Student: The target is a type II toxin-antitoxin system RelE/ParE family toxin from Methanosarcinales.

Target sequence: MTYRVVTTPRFEKETKVLFKKDPVLFNRFKKAATSIRDNPECGKPLRNVLKGYRRVHVGHFVLIYEIDGDNNIITLVSFTHHDKAY

Starting nanobody sequence: QVQLQESGGGLVQAGGSLRLSCAASGSISSFPAVGWYRQAPGKEREFVATIRYFGSTEYADSVKGRFTISRDNAKNTVYLQMNSLKPEDTAVYYCAVSKALIPDSEEDIDYWGQGTQVTVSS

Folding the sequences together gives this model.
Amino acid sequence: MTYRVVTTPRFEKETKVLFKKDPVLFNRFKKAATSIRDNPECGKPLRNVLKGYRRVHVGHFVLIYEIDGDNNIITLVSFTHHDKAY
Amino acid sequence: QVQLQESGGGLVQAGGSLRLSCAASGSISSFPAVGWYRQAPGKEREFVATIRYFGSTEYADSVKGRFTISRDNAKNTVYLQMNSLKPEDTAVYYCAVSKALIPDSEEDIDYWGQGTQVTVSS
């Protein structure tokens, strides 16, 4: 069973200019997204108001995502610079 | 639901050019990836080109440098400019959209167009 990696409007807004201007970052993101697809629980689970989400680091950015195991969907929620994510 | 309609196919001599269009009935901007596939007689459908919501493009090796994918969000349309056409480009060309950001296979495609025939004569 292979997970599908989908986006949200928020993720697309945050990444549109960033990925267009930084192909190296996009390639690093693709590797991270593929790792999440193949092993969804590889990211650290988040707590409190973000309970149910997980995160991984991609360079200086934090990728927040959630897993829908019932439908085999991983939803990319946000992609925010580490200094602004905390 | 989205319906996709290709146009711009036809018969062209080798070395010529065609521009394919794909008009969508629903919002194409709600799909992170939009692309083109083709199927020659007796062959499996193969990837041609894709464009993502941030403008990144990818091409099959066989069409690199000759084909250009683009999109016009205001017109809800995707284009494939095909230059320096060869007889081996003869195929039915399909527009495709995917909710997956990194579609690995045809199974990741959510909606297909009906196809437009491109025939390149020698």

Tutor: Every structure and binding outcome here is a prediction from a modeled interface, not a measurement.

Student: Numbering sequentially along each chain, what is the expected effect of the binder swap S29Q?

Tutor: Ser29, in CDR1, only grazes the target's Glu12. The swap is expected to have essentially no effect on binding. Gln29 finds no lasting contact, so its extra reach seems to add nothing. The starting sequence remains the working design.

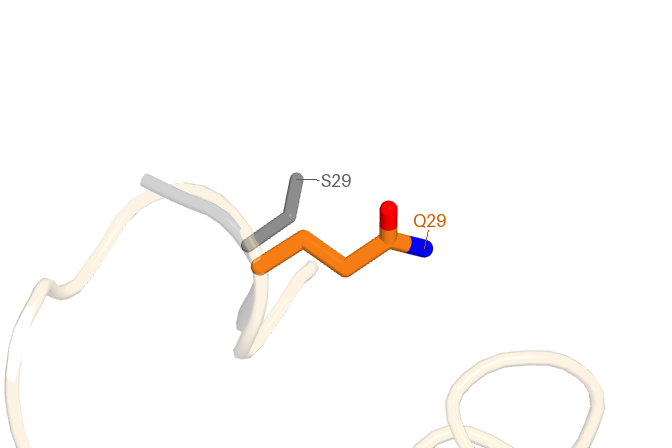
S29Q is shown with the old side chain gray and the new one orange; target residues, blue in close-ups, are too distant to be drawn here. Only one of the repeated predictions is pictured each time, with dashes for its possible hydrogen bonds; some don't hold up in repeat predictions, and the text doesn't count them.

Student: What is the expected affinity change for the R52Q/D110N variant?

Tutor: Arg52, in CDR2, rests against the target's Phe26, near the like-charged Lys30. Asp110, in CDR3, forms a salt bridge with the target's Arg4. A decrease is predicted, so neither swap is kept. The variant has no reliable bound pose. Losing the salt bridge is a plausible cause, but the two effects cannot be separated.

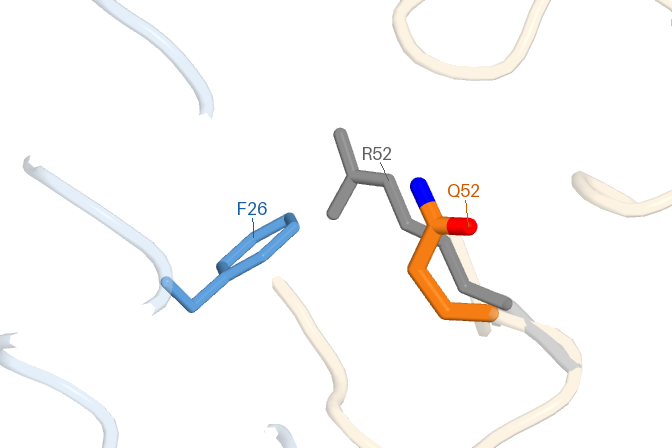
R52Q is shown beside the target's Phe26.

Student: How would F54N/A100D change the interaction with the target?

Tutor: Phe54, in CDR2, lies against the target's Lys16, Phe19 and Phe26, while Ala100, in CDR3, brushes its strand at Arg4, Val5 and Val6. The pair is predicted to strengthen the interaction, and both swaps enter the working design.

Asn54 keeps the same helical partners. Asp100 packs against Arg4 and hydrogen-bonds to the Val5 backbone. The binder's Ser98 also gains a hydrogen bond to Arg4, and its Ile102 now meets Val5. A better hold on the strand may explain the gain, though neither swap can take the credit alone.

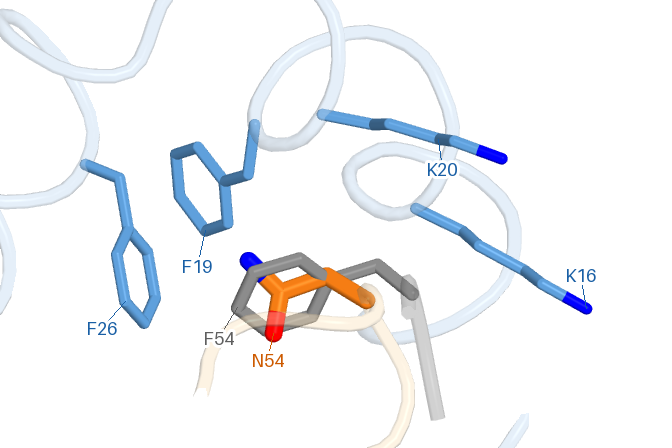
F54N is shown among the target's Lys16, Phe19, Lys20 and Phe26.

Student: In short, what should S56W do to binding?

Tutor: Ser56, in CDR2, sits against the target's Phe26. The swap is expected to diminish binding, so serine stays. Trp56 reaches the target's Pro23 as well as Phe26, but touching more is not necessarily fitting better. The large ring may be awkward to accommodate beside this helix.

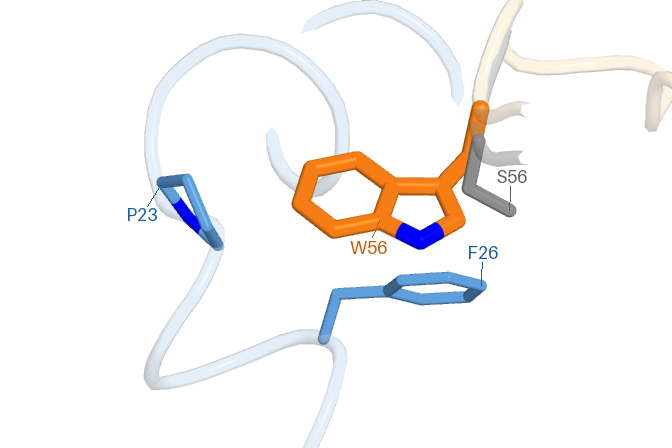
S56W is shown with the target's Pro23 and Phe26.

Student: What affinity change is expected for D104N?

Tutor: Asp104, in CDR3, makes a salt bridge with the target's Arg37. An increase is predicted, and Asn104 joins the working design. It still lies against Arg37, while the backbone of the binder's Ile102 gains a hydrogen bond to that arginine. Ile102 also loses touch with the target's Thr34. Exposed salt bridges often yield little because water competes for both charges, so the new backbone bond may be the better bargain.

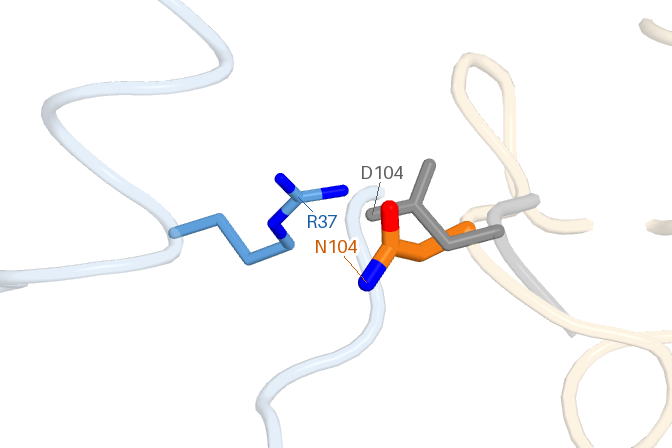
D104N is shown next to the target's Arg37.

Student: How would K99Y alter the interaction?

Tutor: Lys99, in CDR3, skims the target from Arg4 through Thr7. The swap is predicted to weaken binding and is dropped. Tyr99 only brushes Arg4 through Val6, so the ring gains no real packing. Such faint contacts do not clearly explain the loss.

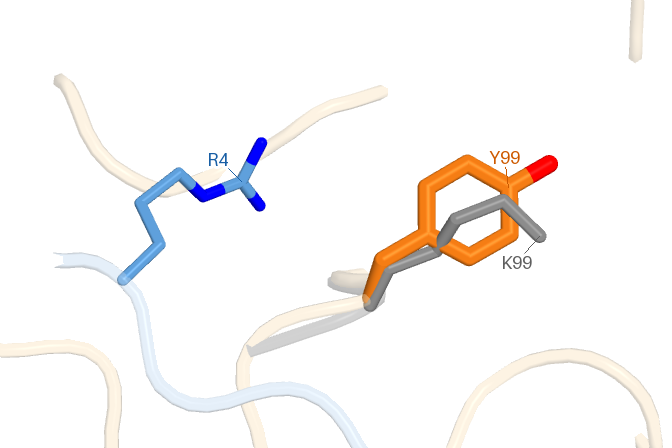
K99Y is shown near the target's Arg4.

Student: What is the expected effect of Y53F/E58R on binding?

Tutor: Both sit in CDR2. Tyr53 lies against the target's Glu12 and Lys16 and hydrogen-bonds to its Thr15, while Glu58 forms a salt bridge with its Lys30. The pair is expected to diminish binding greatly and is discarded. No dependable pose emerges. Phenylalanine lacks the hydrogen-bonding hydroxyl, and arginine puts a positive charge opposite Lys30; either or both could be responsible.

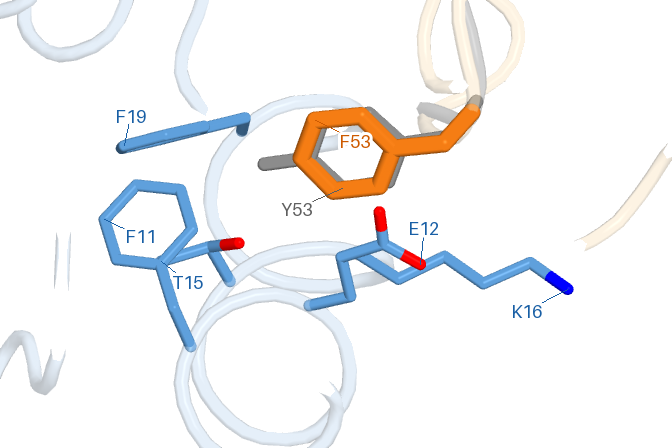
Y53F is shown with the target's Phe11, Glu12, Thr15, Lys16 and Phe19.

Student: What is the expected affinity change for L101I?

Tutor: Leu101, in CDR3, makes a backbone-to-backbone hydrogen bond with the target's Val5 and nestles against its Thr7 and Phe29. No change to speak of is predicted, so leucine stays. Ile101 preserves those contacts and adds packing against Val5. Elsewhere, the binder's Arg52 and Ile102 pick up the target's Phe26 and Thr34, respectively, while Ser98 loses its bond to the target's Arg4. The site seems to accept either hydrophobic shape.

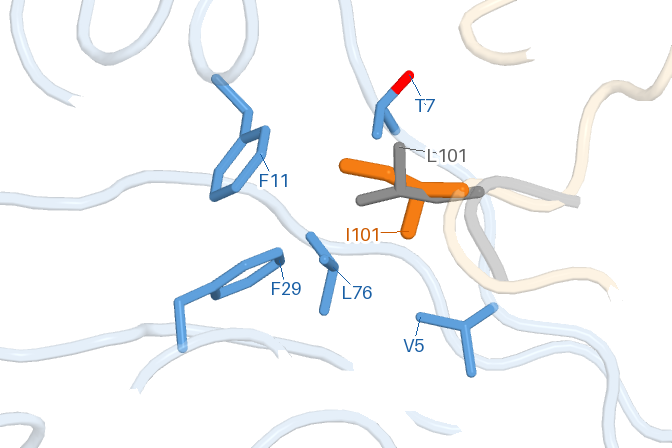
L101I is shown among the target's Val5, Thr7, Phe11, Phe29 and Leu76.

Student: How would N54I/I102Y change the interaction?

Tutor: Asn54 touches the target's Lys16, Phe19 and Phe26. Ile102, in CDR3, fits against its Val5, Ala33 and Arg37, with a backbone hydrogen bond to Arg37. The pair is predicted to weaken binding sharply, and the working design is unchanged. The variant cannot be placed with confidence. Tyrosine may be too large between strand and helix, or branched isoleucine may suit CDR2 poorly.

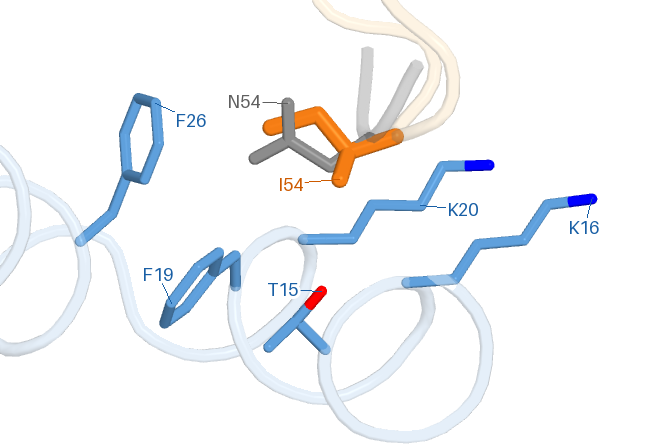
N54I is shown with the target's Thr15, Lys16, Phe19, Lys20 and Phe26.

Student: What effect should P32G have on binding?

Tutor: Pro32, in CDR1, has only glancing contact with the target's Thr7 and Glu12. The swap is expected to diminish binding, so proline is retained. Gly32 makes no steady contact, and the binder's Asn54 and Leu101 lose the target's Phe19 and Thr7, respectively. Proline restricts a backbone whereas glycine loosens it, so Pro32 may help position the neighboring loops.

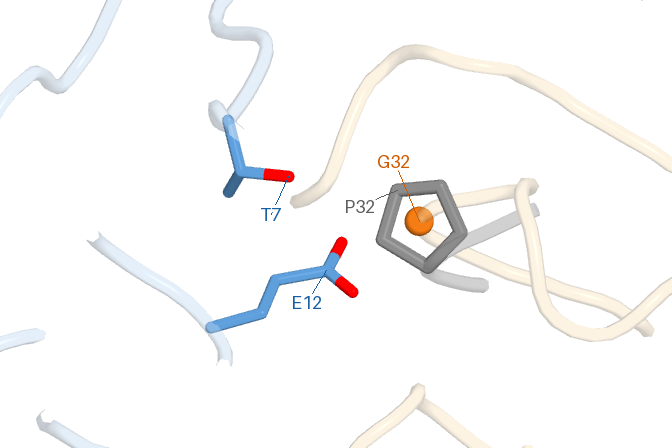
P32G is shown near the target's Thr7 and Glu12.

Student: What affinity change is expected for N104R?

Tutor: Asn104 leans on the target's Arg37. Hardly any change is predicted, and asparagine stays. Arg104 reaches the target's Thr2 with packing and a hydrogen bond, but also lies against the like-charged Arg37. The binder's Asp100 loses its bond to the target's Val5 backbone. These gains and costs may cancel.

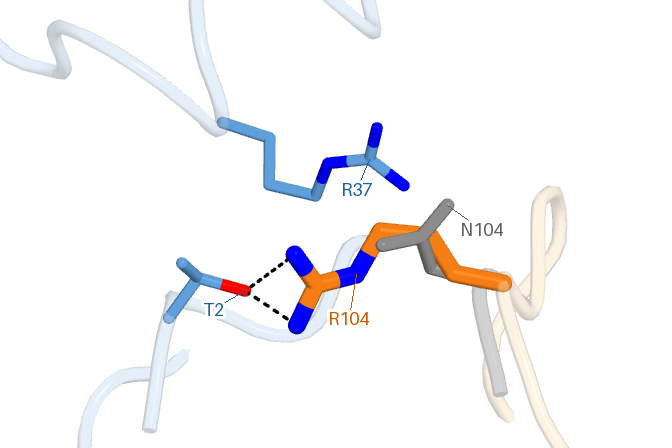
N104R is shown with the target's Thr2 and Arg37.

Student: How would N54K affect the interaction?

Tutor: Asn54 sits among the target's Lys16, Phe19 and Phe26. The swap is predicted to weaken binding severely and is not kept. There is no trustworthy pose to read contacts from, but a long, positive side chain probably fares badly so near the target's Lys16 and Lys20.

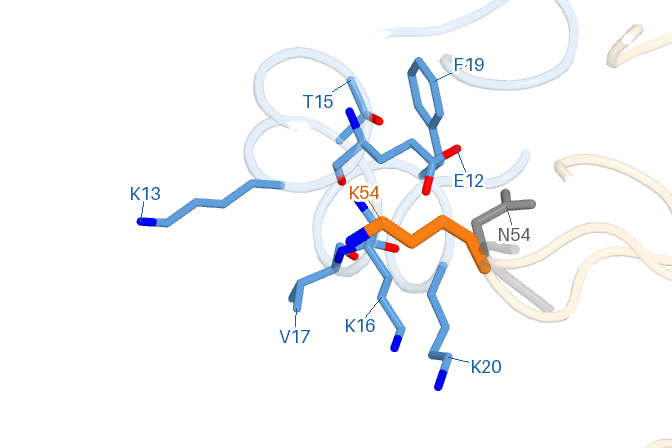
N54K is overlaid on the working design's pose, with target residues including Lys13, Lys16, Phe19 and Lys20.

Student: What is the expected effect of L101P?

Tutor: Leu101 pairs its backbone with the target's Val5 and sets its side chain against Thr7 and Phe29. The swap is expected to diminish binding greatly, so leucine remains. No convincing pose is found. Proline lacks a backbone amide hydrogen and constrains the chain, so it likely disrupts the strand pairing that both leucine and isoleucine support.

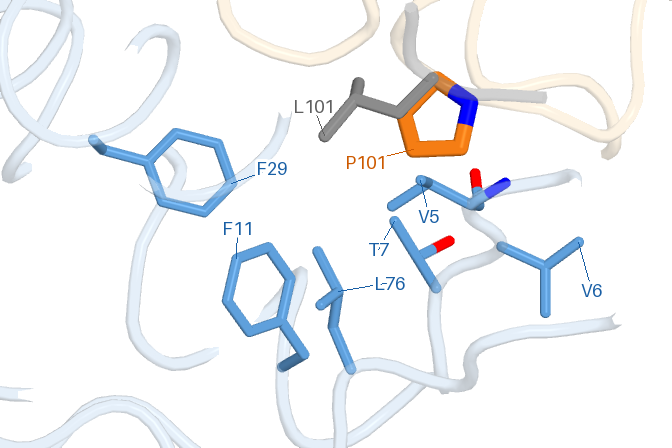
L101P is overlaid on the working design's pose, with target residues including Val5, Thr7 and Phe29.

Student: What is the expected affinity change for R52Y?

Tutor: In the working design, Arg52 sits close to the target's positively charged Lys30. An increase is predicted, and Tyr52 is carried forward. Its ring packs against the target's Phe26. The binder's Gly55 gains a backbone hydrogen bond to the target's Lys20, and Ile102 regains the target's Thr34. Trading charge repulsion for aromatic packing is the likely benefit. Glutamine also removes the charge, but its pairing with D110N prevents a clean comparison.

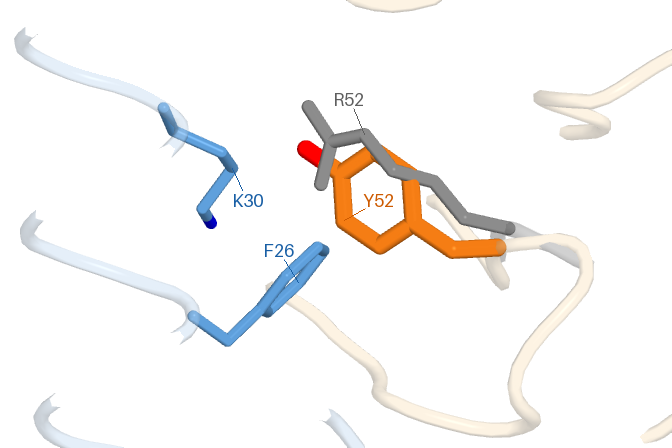
R52Y is shown beside the target's Phe26 and Lys30.

Student: How would S56N change the interaction?

Tutor: Ser56 still rests on the target's Phe26. The swap is predicted to strengthen binding and enters the working design. Asn56 keeps that contact and hydrogen-bonds to the backbone of the target's Phe19. The binder's Ile102 gains packing against the target's Lys30, though Gly55 gives up its bond to Lys20. Asparagine seems to offer more polar reach than serine without the bulk of tryptophan.

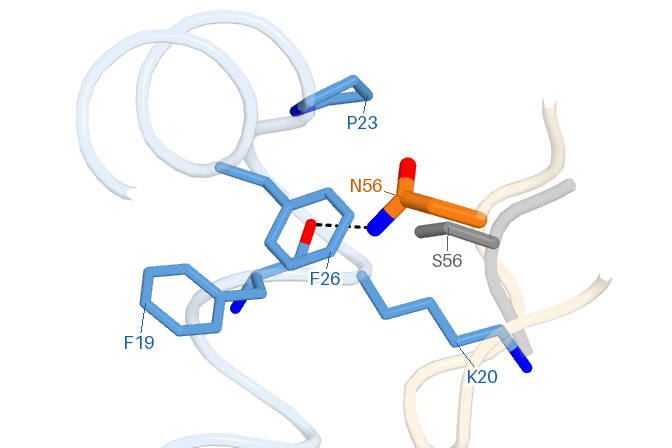
S56N is shown with the target's Phe19, Lys20, Pro23 and Phe26.

Student: What effect is Y53F/L101D expected to have?

Tutor: Tyr53 contacts the target's Glu12 and Lys16 and hydrogen-bonds to Thr15. Leu101 pairs with the target's Val5 and touches Thr7 and Phe29. The variant is expected to diminish binding greatly and is set aside. Its pose is uncertain. Aspartate would bring a charge into a largely hydrophobic site, and phenylalanine would forfeit the hydroxyl. Y53F never appears alone, so its own cost is unknown.

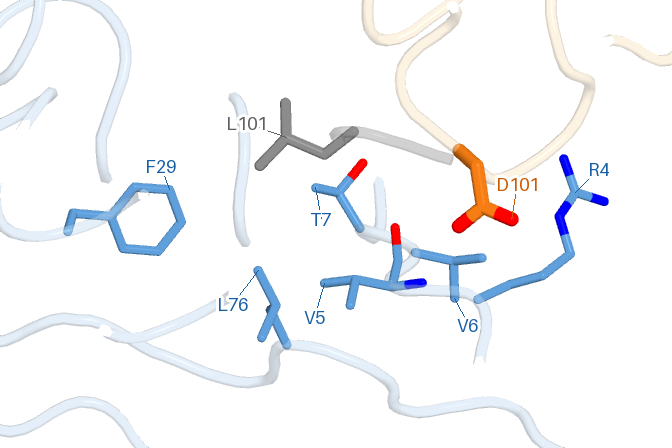
L101D is overlaid on the working design's pose, with target residues including Val5, Thr7, Phe29 and Leu76.

Student: Which design comes out best overall?

Tutor: The one carrying R52Y/F54N/S56N/A100D/D104N. It is predicted to bind far better than the start, with a confidently modeled interface.

Final sequence: QVQLQESGGGLVQAGGSLRLSCAASGSISSFPAVGWYRQAPGKEREFVATIYYNGNTEYADSVKGRFTISRDNAKNTVYLQMNSLKPEDTAVYYCAVSKDLIPNSEEDIDYWGQGTQVTVSS

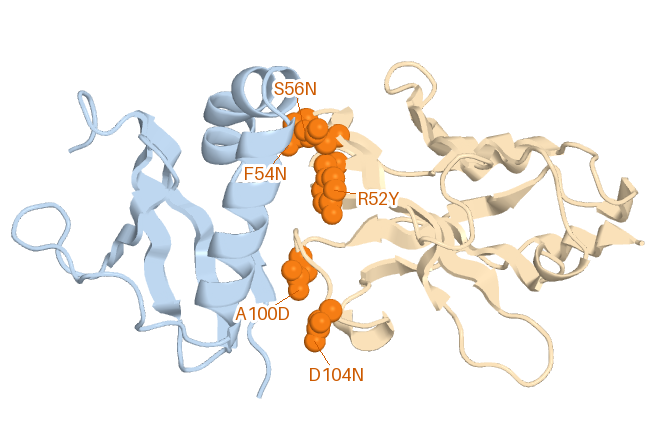
The final complex is shown with the target pale blue, the binder pale orange and the side chains that differ from the start as orange spheres.

Student: What does this target want from a binder?

Tutor: The predictions favor a CDR3 that pairs with the target's strand at Val5, using leucine or isoleucine at binder position 101. Beside it, hydrophobic Ile102 spans strand and helix. The binder's Ser98, Asp100 and Asp110, with the backbone of Asp108, surround the target's Arg4. Opposite the target's Arg37, neutral Asn104 is favored over aspartate.

In CDR2, they favor aromatic and compact polar side chains against the helices. Tyr52 packs against the target's Phe26 and Lys30 and hydrogen-bonds to that lysine, which also pairs with the binder's Glu58. Tyr53 bonds to the target's Thr15, while Asn54 and Asn56 fit around its Phe19 and Phe26.

They argue against positive charge at binder positions 52 and 54, near the target's lysines, and against tryptophan at 56, tyrosine at 99, proline at 101 and glycine in place of Pro32. With less certainty, because these swaps come in pairs, they also discourage aspartate at 101, tyrosine at 102 and removing the acidic side chains at 58 and 110.